Nanobody variants against a peptidyl-tRNA hydrolase

The target is a vertebrate peptidyl-tRNA hydrolase, or one domain of it.

Target sequence: LDSQHSQDVNPVFLQQLRELDIPEEAAKQALLHTRNVSAEEAAMYYFNKLENEEEGDDDLMFKMVFVVNMDLAMGVGKVSLVVWMCSVFMYMIHLEETAWTFDTRAKKVVVQGTNVAHLLELQALAMSLSLPTYLVQDAGLTQVEAGSRTVLAIMGEEEIVNNVTGSLKLL

Starting nanobody: QLQLVESGGGLVQAGGSLRLSCTASGSADSMGWFRQGPGKEREFVASIIVRGGNTYYVDSVKGRFTISRDNAKNTLYLQMNSLKSEDTAVYYCAALVVRLGIQDLHWGKGTRVTVSS

Computed backbone of the complex, before any changes:
């Protein structure tokens, strides 16, 4: 990755975008996406993206599934925390130029996994289908031992994700 | 250590509104609100991805609560409308800092919200 993750933008371009009434965060993202080439390119990116979001993209059928290791007997509060942490990590690892569209329009589902072996089997299957995955290990912030594998996140096109997790019970 | 200081809790009548604030001493990759009701475990309420502004809500608060952030002030907000008695809880600000595959989780001390009938 290049310097885009430092959040450095050209301040002259940013001011020009603000003069067009583009919100500051959106202006920063547009500049980062267009690699700080010019305010004009960033503005075109922003307004084109805004038009596409208003029209919608009915073909975007992405799903993010969180498979919880039920063998750990985590309480509801712990599960919700681990799912949040997992979702943030999936976002940070797999961020793409369509992050707004993907993250806001993907279905997010929490399902039951049996144990670590089951989560590892599902992860292997998901990887064989080229689906992004993340298996969360507890860093000692929870009711379970540090290093415990608590949640497996899988994301991708809904139909393909369903091939991996579609038979699992909702949590 | 990232410090999180909540404010804005209090007593409010059902149907009323309240705005919680959480000021952070530094940067985070995501911030969120959790709550712990009487006799219950702490549970997720809402979160925001700092970089992109993406927001997430537990189903029971969708349409009633709005999470937002002021980047210049490093302050997270939770606007709570149409409050119900089941929203009574201690609300905790949380922040995640992600680095090299490790997530550092930070908690505030919480602010109490009581919704009376």
């Amino acid at each position: 990755l290049d310097s885009q993750h430092s959040q450095d933008v050209n301040p002259v371009f940013l001011q020009q975008l603000r003069e067009l009434d583009i919100p500051e965060e959106a202006a920063k993202q547009a500049l980062l996406h267009t690699r700080n080439v010019s305010a004009e390119e960033a503005a075109m990116y922003y307004f084109n993206k805004l038009e596409n979001e208003e029209e919608g993209d009915d073909d975007l059928m992405f799903k993010m599934v969180f498979v919880v290791n039920m063998d750990l007997a985590m309480g509801v509060g712990k599960v919700s925390l681990v799912v949040w942490m997992c979702s943030v990590f999936m976002y940070m690892i797999h961020l793409e130029e369509t992050a707004w569209t993907f993250d806001t329009r993907a279905k997010k589902v929490v399902v039951q996994g049996t144990n670590v072996a089951h989560l590892l089997e599902l992860q292997a299957l998901a990887m064989s289908l080229s689906l992004p995955t993340y298996l969360v290990q507890d860093a000692g912030l929870t009711q379970v031992e540090a290093g415990s594998r608590t949640v497996l996140a899988i994301m991708g096109e809904e139909e393909i994700v369903n091939n991996v997790t579609g038979s699992l019970k909702l949590l | 250590q990232l410090q999180l200081v909540e404010s804005g809790g209090g007593l409010v009548q059902a149907g009323g509104s309240l705005r919680l604030s959480c000021t952070a001493s530094g940067s985070a990759d995501s911030m969120g609100w959790f709550r712990q009701g009487p006799g219950k475990e702490r549970e997720f309420v809402a979160s925001i991805i700092v970089r992109g502004g993406n927001t997430y809500y537990v189903d029971s608060v969708k349409g009633r609560f709005t999470i937002s952030r002021d980047n210049a002030k490093n302050t997270l907000y939770l606007q709570m409308n149409s409050l119900k008695s089941e929203d009574t809880a201690v609300y905790y600000c949380a922040a995640l800092v992600v680095r090299l595959g490790i997530q550092d989780l930070h908690w505030g001390k919480g602010t109490r919200v009581t919704v009376s009938s």

The site centers on a largely hydrophobic target helix bearing L81, W84, M85, V88, F89 and Y91, near a strand spanning T133 to D138. Numbering is sequential along each chain, without an antibody scheme. All complexes here are modeled, so both contacts and binding outcomes are predictions rather than measurements.

Q: Binder S30 hydrogen-bonds to target W84, I49 rests on target V88 and Y91, and G52 grazes Y91. Is S30→P + I49→N + G52→A expected to increase affinity?

A: No; a large decrease is expected, and no reliable binding pose emerges. Losing the serine hydroxyl and the hydrophobic isoleucine may undermine the hold on the helix.

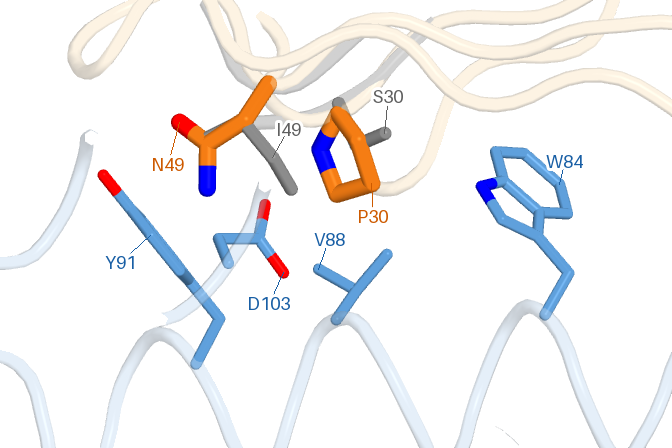
S30→P + I49→N overlaid on the earlier pose near target W84, V88 and Y91, with old side chains gray, new ones orange and target residues blue. These views use one predicted model apiece and draw its polar contacts as dashes; the description keeps to bonds found in a majority of the models.

Q: Binder R51 has no stable contact, while L96 lies against target W84, M85 and V88. Would swapping the current lead for R51→K + L96→F improve predicted binding?

A: No, it's a lateral change, so the starting design stays. K51 brushes target Y91 and F96 adds target F89, suggesting room for a ring but little reward.

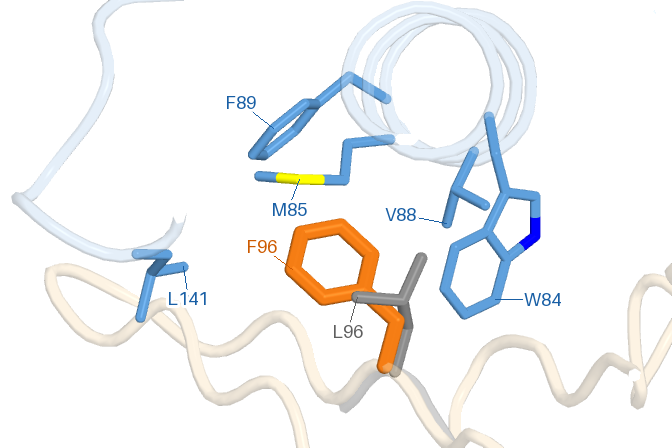
L96→F beside target W84, M85, V88 and F89.

Q: Binder G52 grazes target Y91, and Q103 touches target M85 and F89, hydrogen-bonding to the M85 backbone. Is G52→S + Q103→M predicted to bind tighter, looser or the same?

A: Tighter, and this mutant becomes the current lead. The pose shifts, and S52 settles against target Y91. M103 nestles among target V88, F89, Y134 and V136, while its backbone pairs with those of L135 and Q137. Bridging helix and strand probably outweighs losses such as binder D29 leaving target M92.

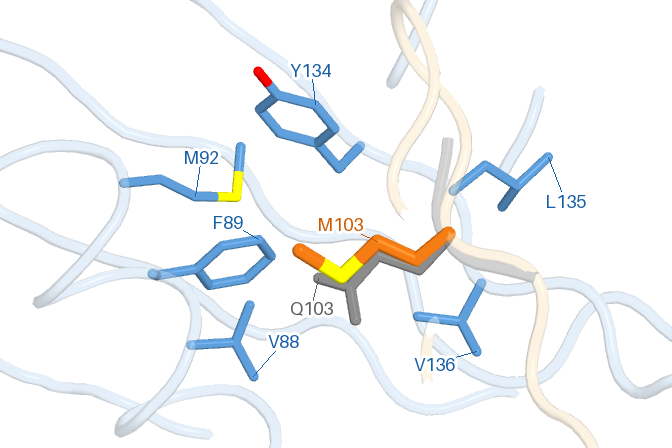
Q103→M near target V88, F89, Y134 and V136, with the old binder overlaid on the new pose.

Q: Binder S47 skims target W84 and S87, G101 pairs with the target L135 backbone, and I102 touches target Q137. What is the expected outcome of S47→F + G101→K + I102→V?

A: Likely impaired relative to the current lead. The strand contacts persist and F47 meets target W84, but binder F34 and F44 lose target S80. The added ring may crowd its neighbors off the helix.

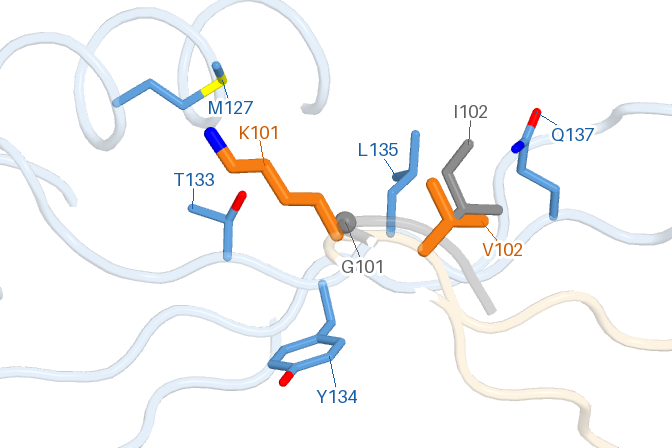
G101→K + I102→V beside target M127, L135 and Q137.

Q: Binder M31 grazes target W84, R99 grazes target Y134 and Q137, and M103 bridges helix and strand. Is M31→T + R99→Y + M103→V expected to increase affinity?

A: No; a decrease is expected. T31 and Y99 remain marginal. V103 keeps the backbone pairing but loses target V88, and binder L105 loses target V136. Valine may be too short to span the gap.

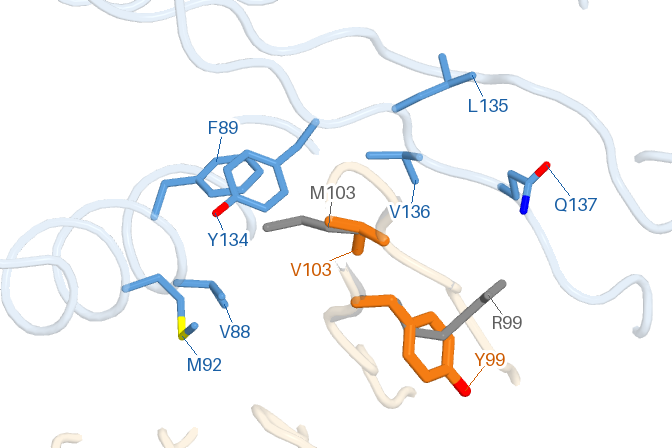
M103→V + R99→Y near target V88, F89, Y134 and V136.

Q: Binder A94 sits against target W84, and G101 pairs with target L135. Would switching to A94→K + G101→L improve predicted binding?

A: No, it's a major setback, with no dependable pose. A long, charged lysine probably fits poorly where alanine meets the tryptophan, though the leucine could also contribute.

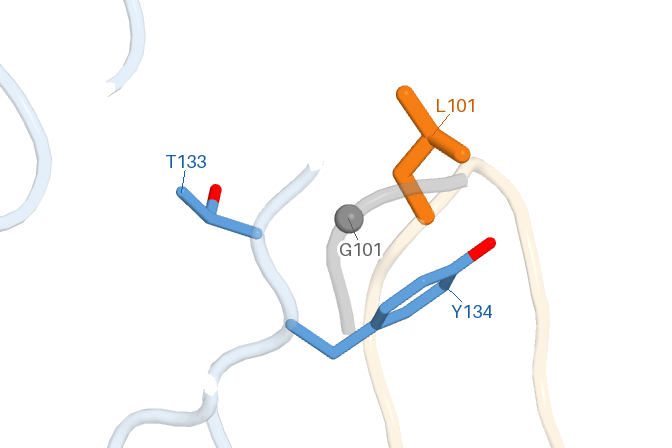
G101→L overlaid on the earlier pose near target T133 and Y134.

Q: Binder S30 hydrogen-bonds to target W84, G101 pairs with target L135, and I102 touches target Q137. What is the computed verdict on S30→A + G101→H + I102→F: tighter, looser or the same?

A: Tighter, and all three replacements carry forward. H101 keeps the pairing, reaches target M127 and adds a backbone hydrogen bond to target Q123. F102 covers target L135 and Q137. A30 gives up its hydrogen bond, while binder S47 closes on W84. Broader coverage around the strand likely explains the gain.

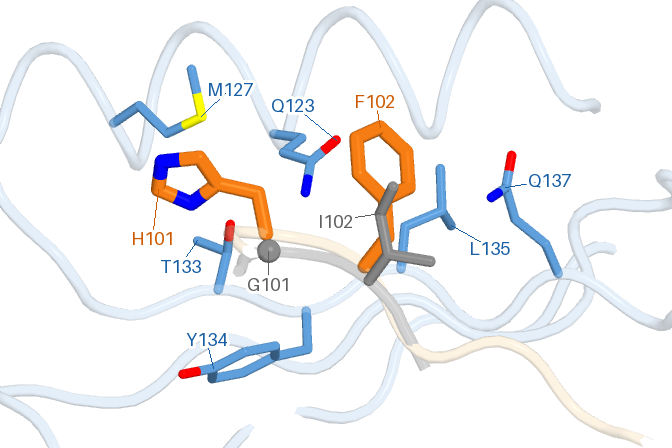
G101→H + I102→F beside target Q123, M127, L135 and Q137.

Q: Binder Y56 contacts target V83 and S87, and V98 contacts target M92 and Y134. How is Y56→I + V98→F expected to fare?

A: Binding is likely impaired. I56 trades target V83 for Y91, and F98 trades target M92 for V88 and F89. Binder R42 also leaves target T142, but these exchanges do not clearly explain the decline.

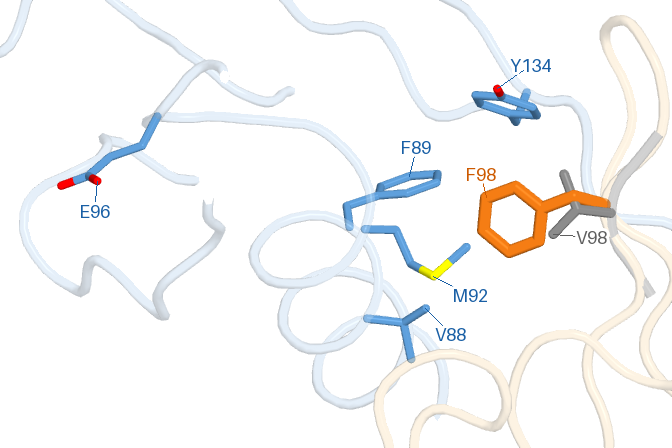
V98→F among target V88, F89, M92 and Y134.

Q: Binder A95 skims target W84, and F102 covers target L135 and Q137. Is A95→V + F102→N expected to raise affinity?

A: No; a decrease is expected. V95 stays peripheral, and N102 only brushes the strand. A small polar side chain probably covers target L135 less well than a hydrophobic one.

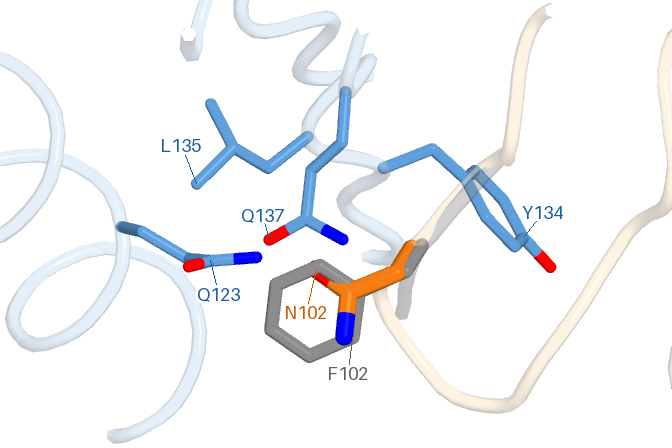
F102→N beside target Y134, L135 and Q137.

Q: Binder M31 grazes target W84, L96 lies on target W84, M85 and V88, and D104 hydrogen-bonds to target Q137. Would M31→L + L96→N + D104→G be a predicted improvement on the current lead?

A: No, it's a severe setback. The pose shifts, L31 has no lasting contact, N96 moves to target F89, and G104 loses the hydrogen bond. Removing a hydrophobic anchor and a polar link together plausibly unsettles both sides of the interface.

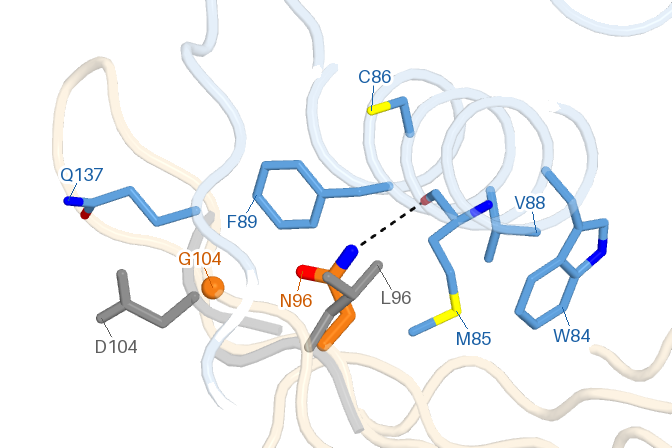
L96→N + D104→G near target W84, V88, F89 and Q137.

Q: Binder A30 lightly touches target W84 and V88, and F102 covers target L135 and Q137. Is modeled binding tighter, looser or the same with A30→S + F102→L?

A: Tighter, making this mutant the current lead. S30 regains its hydrogen bond and packing with target W84, while L102 retains target L135. The restored bond may drive the gain, although neither replacement is tested alone.

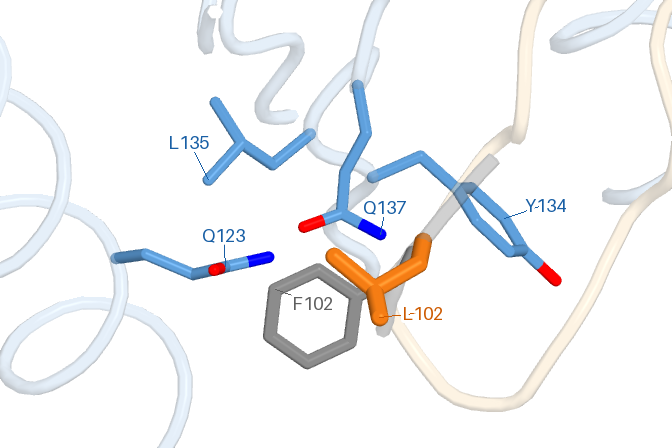
F102→L beside target Y134, L135 and Q137.

Q: Binder R99 skims target Y134 and Q137. Binder L105 contacts target W84, V136 and D138 and pairs with the Q137 and A139 backbones. What outcome is expected for R99→Y + L105→Q?

A: Binding is likely greatly impaired. In a shifted pose, Y99 makes no consistent contact, and Q105 loses the pairing and only brushes target L81, M85 and L141. Polar glutamine probably suits the hydrophobic niche poorly.

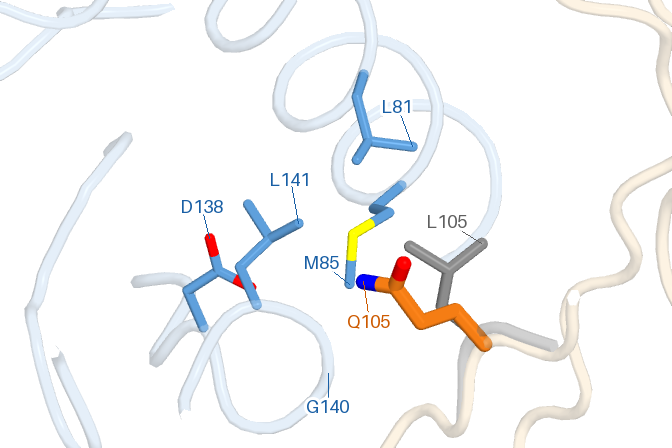
L105→Q near target L81, M85 and L141, with the old binder overlaid on the new pose.

Q: Binder S47 rests on target W84, and R51 grazes target Y91. Is S47→N + R51→W expected to increase affinity?

A: No; a large decrease is expected. Yet N47 adds a hydrogen bond to target S87, and W51 lies on target Y91 and M92. Binder M103 loses target M85, but the contacts do not account for so steep a drop.

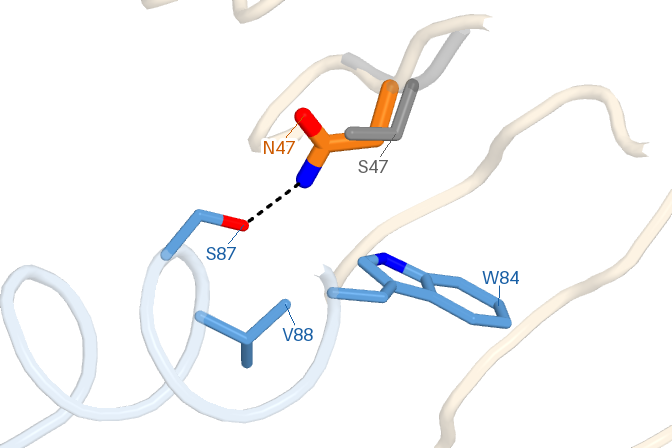
S47→N beside target W84, S87 and V88.

Q: Binder H101 engages target Q123, M127 and L135, while L105 links target W84 to the strand. Would adopting H101→R + L105→P improve predicted binding?

A: No, it's a major setback. The pose shifts, leaving R101 with a backbone hydrogen bond to target Y134 and P105 against target M85. Proline lacks a backbone amide hydrogen, which probably helps break the strand pairing.

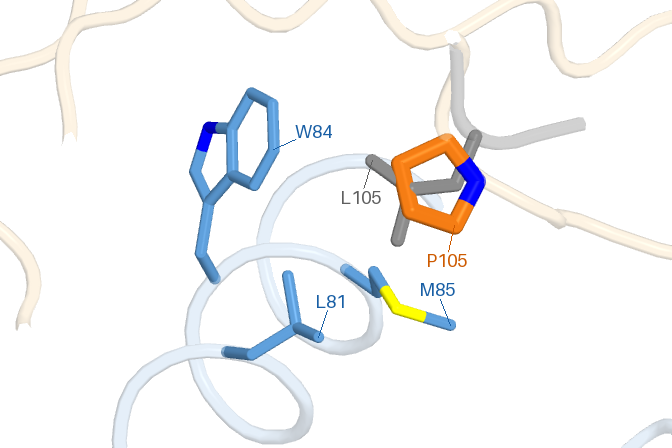
L105→P near target L81, W84 and M85, with the old binder overlaid on the new pose.

Q: Binder L96 contacts target W84 and V88, and L105 contacts target W84, V136 and D138. What is the predicted verdict on L96→I + L105→V: tighter, looser or the same?

A: Looser. I96 keeps both partners, and V105 keeps the backbone pairing and target V136 but loses W84 and D138. Valine seems to lack leucine's reach.

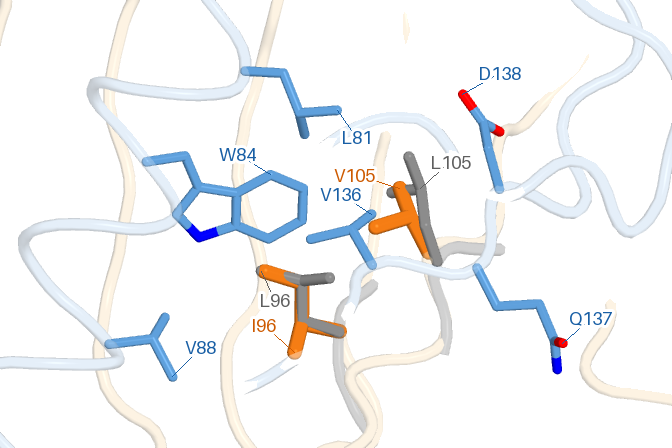
L96→I + L105→V near target W84, V88, V136 and D138.

The best design overall carries G52→S + G101→H + I102→L + Q103→M. It has a confidently modeled interface and is predicted to bind far better than the start.

Final nanobody: QLQLVESGGGLVQAGGSLRLSCTASGSADSMGWFRQGPGKEREFVASIIVRSGNTYYVDSVKGRFTISRDNAKNTLYLQMNSLKSEDTAVYYCAALVVRLHLMDLHWGKGTRVTVSS

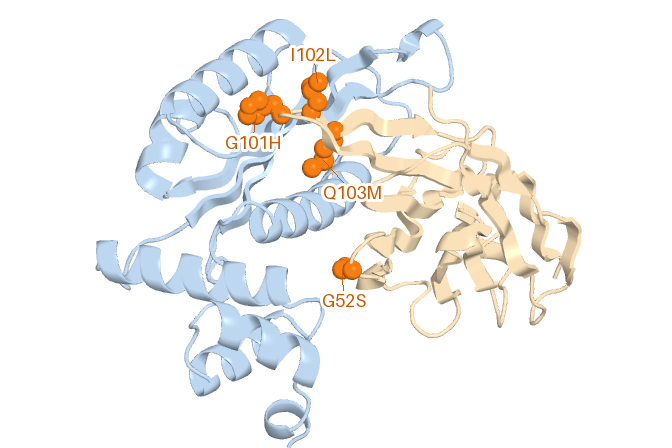
The whole final complex, with the target pale blue, the binder pale orange and side chains that differ from the start as orange spheres.

The predictions favor a binder that holds both the target's helix and its strand. Around target W84, they favor a hydrogen-bonding serine at binder position 30, small residues at 47 and 94, and hydrophobic F34, F44 and L96, with I49 farther along the helix. Along the strand, they favor backbone pairing through binder 101, 103 and 105, with histidine at 101, a hydrophobic residue at 102, a long methionine at 103, a hydrogen-bonding aspartate at 104 and leucine at 105.

Because every mutant combines replacements, these preferences are inferences. The models argue against bulkier residues at binder 47 or 94, polar ones at 49, 96, 102 or 105, short valines at 103 or 105, and proline in the pairing segment.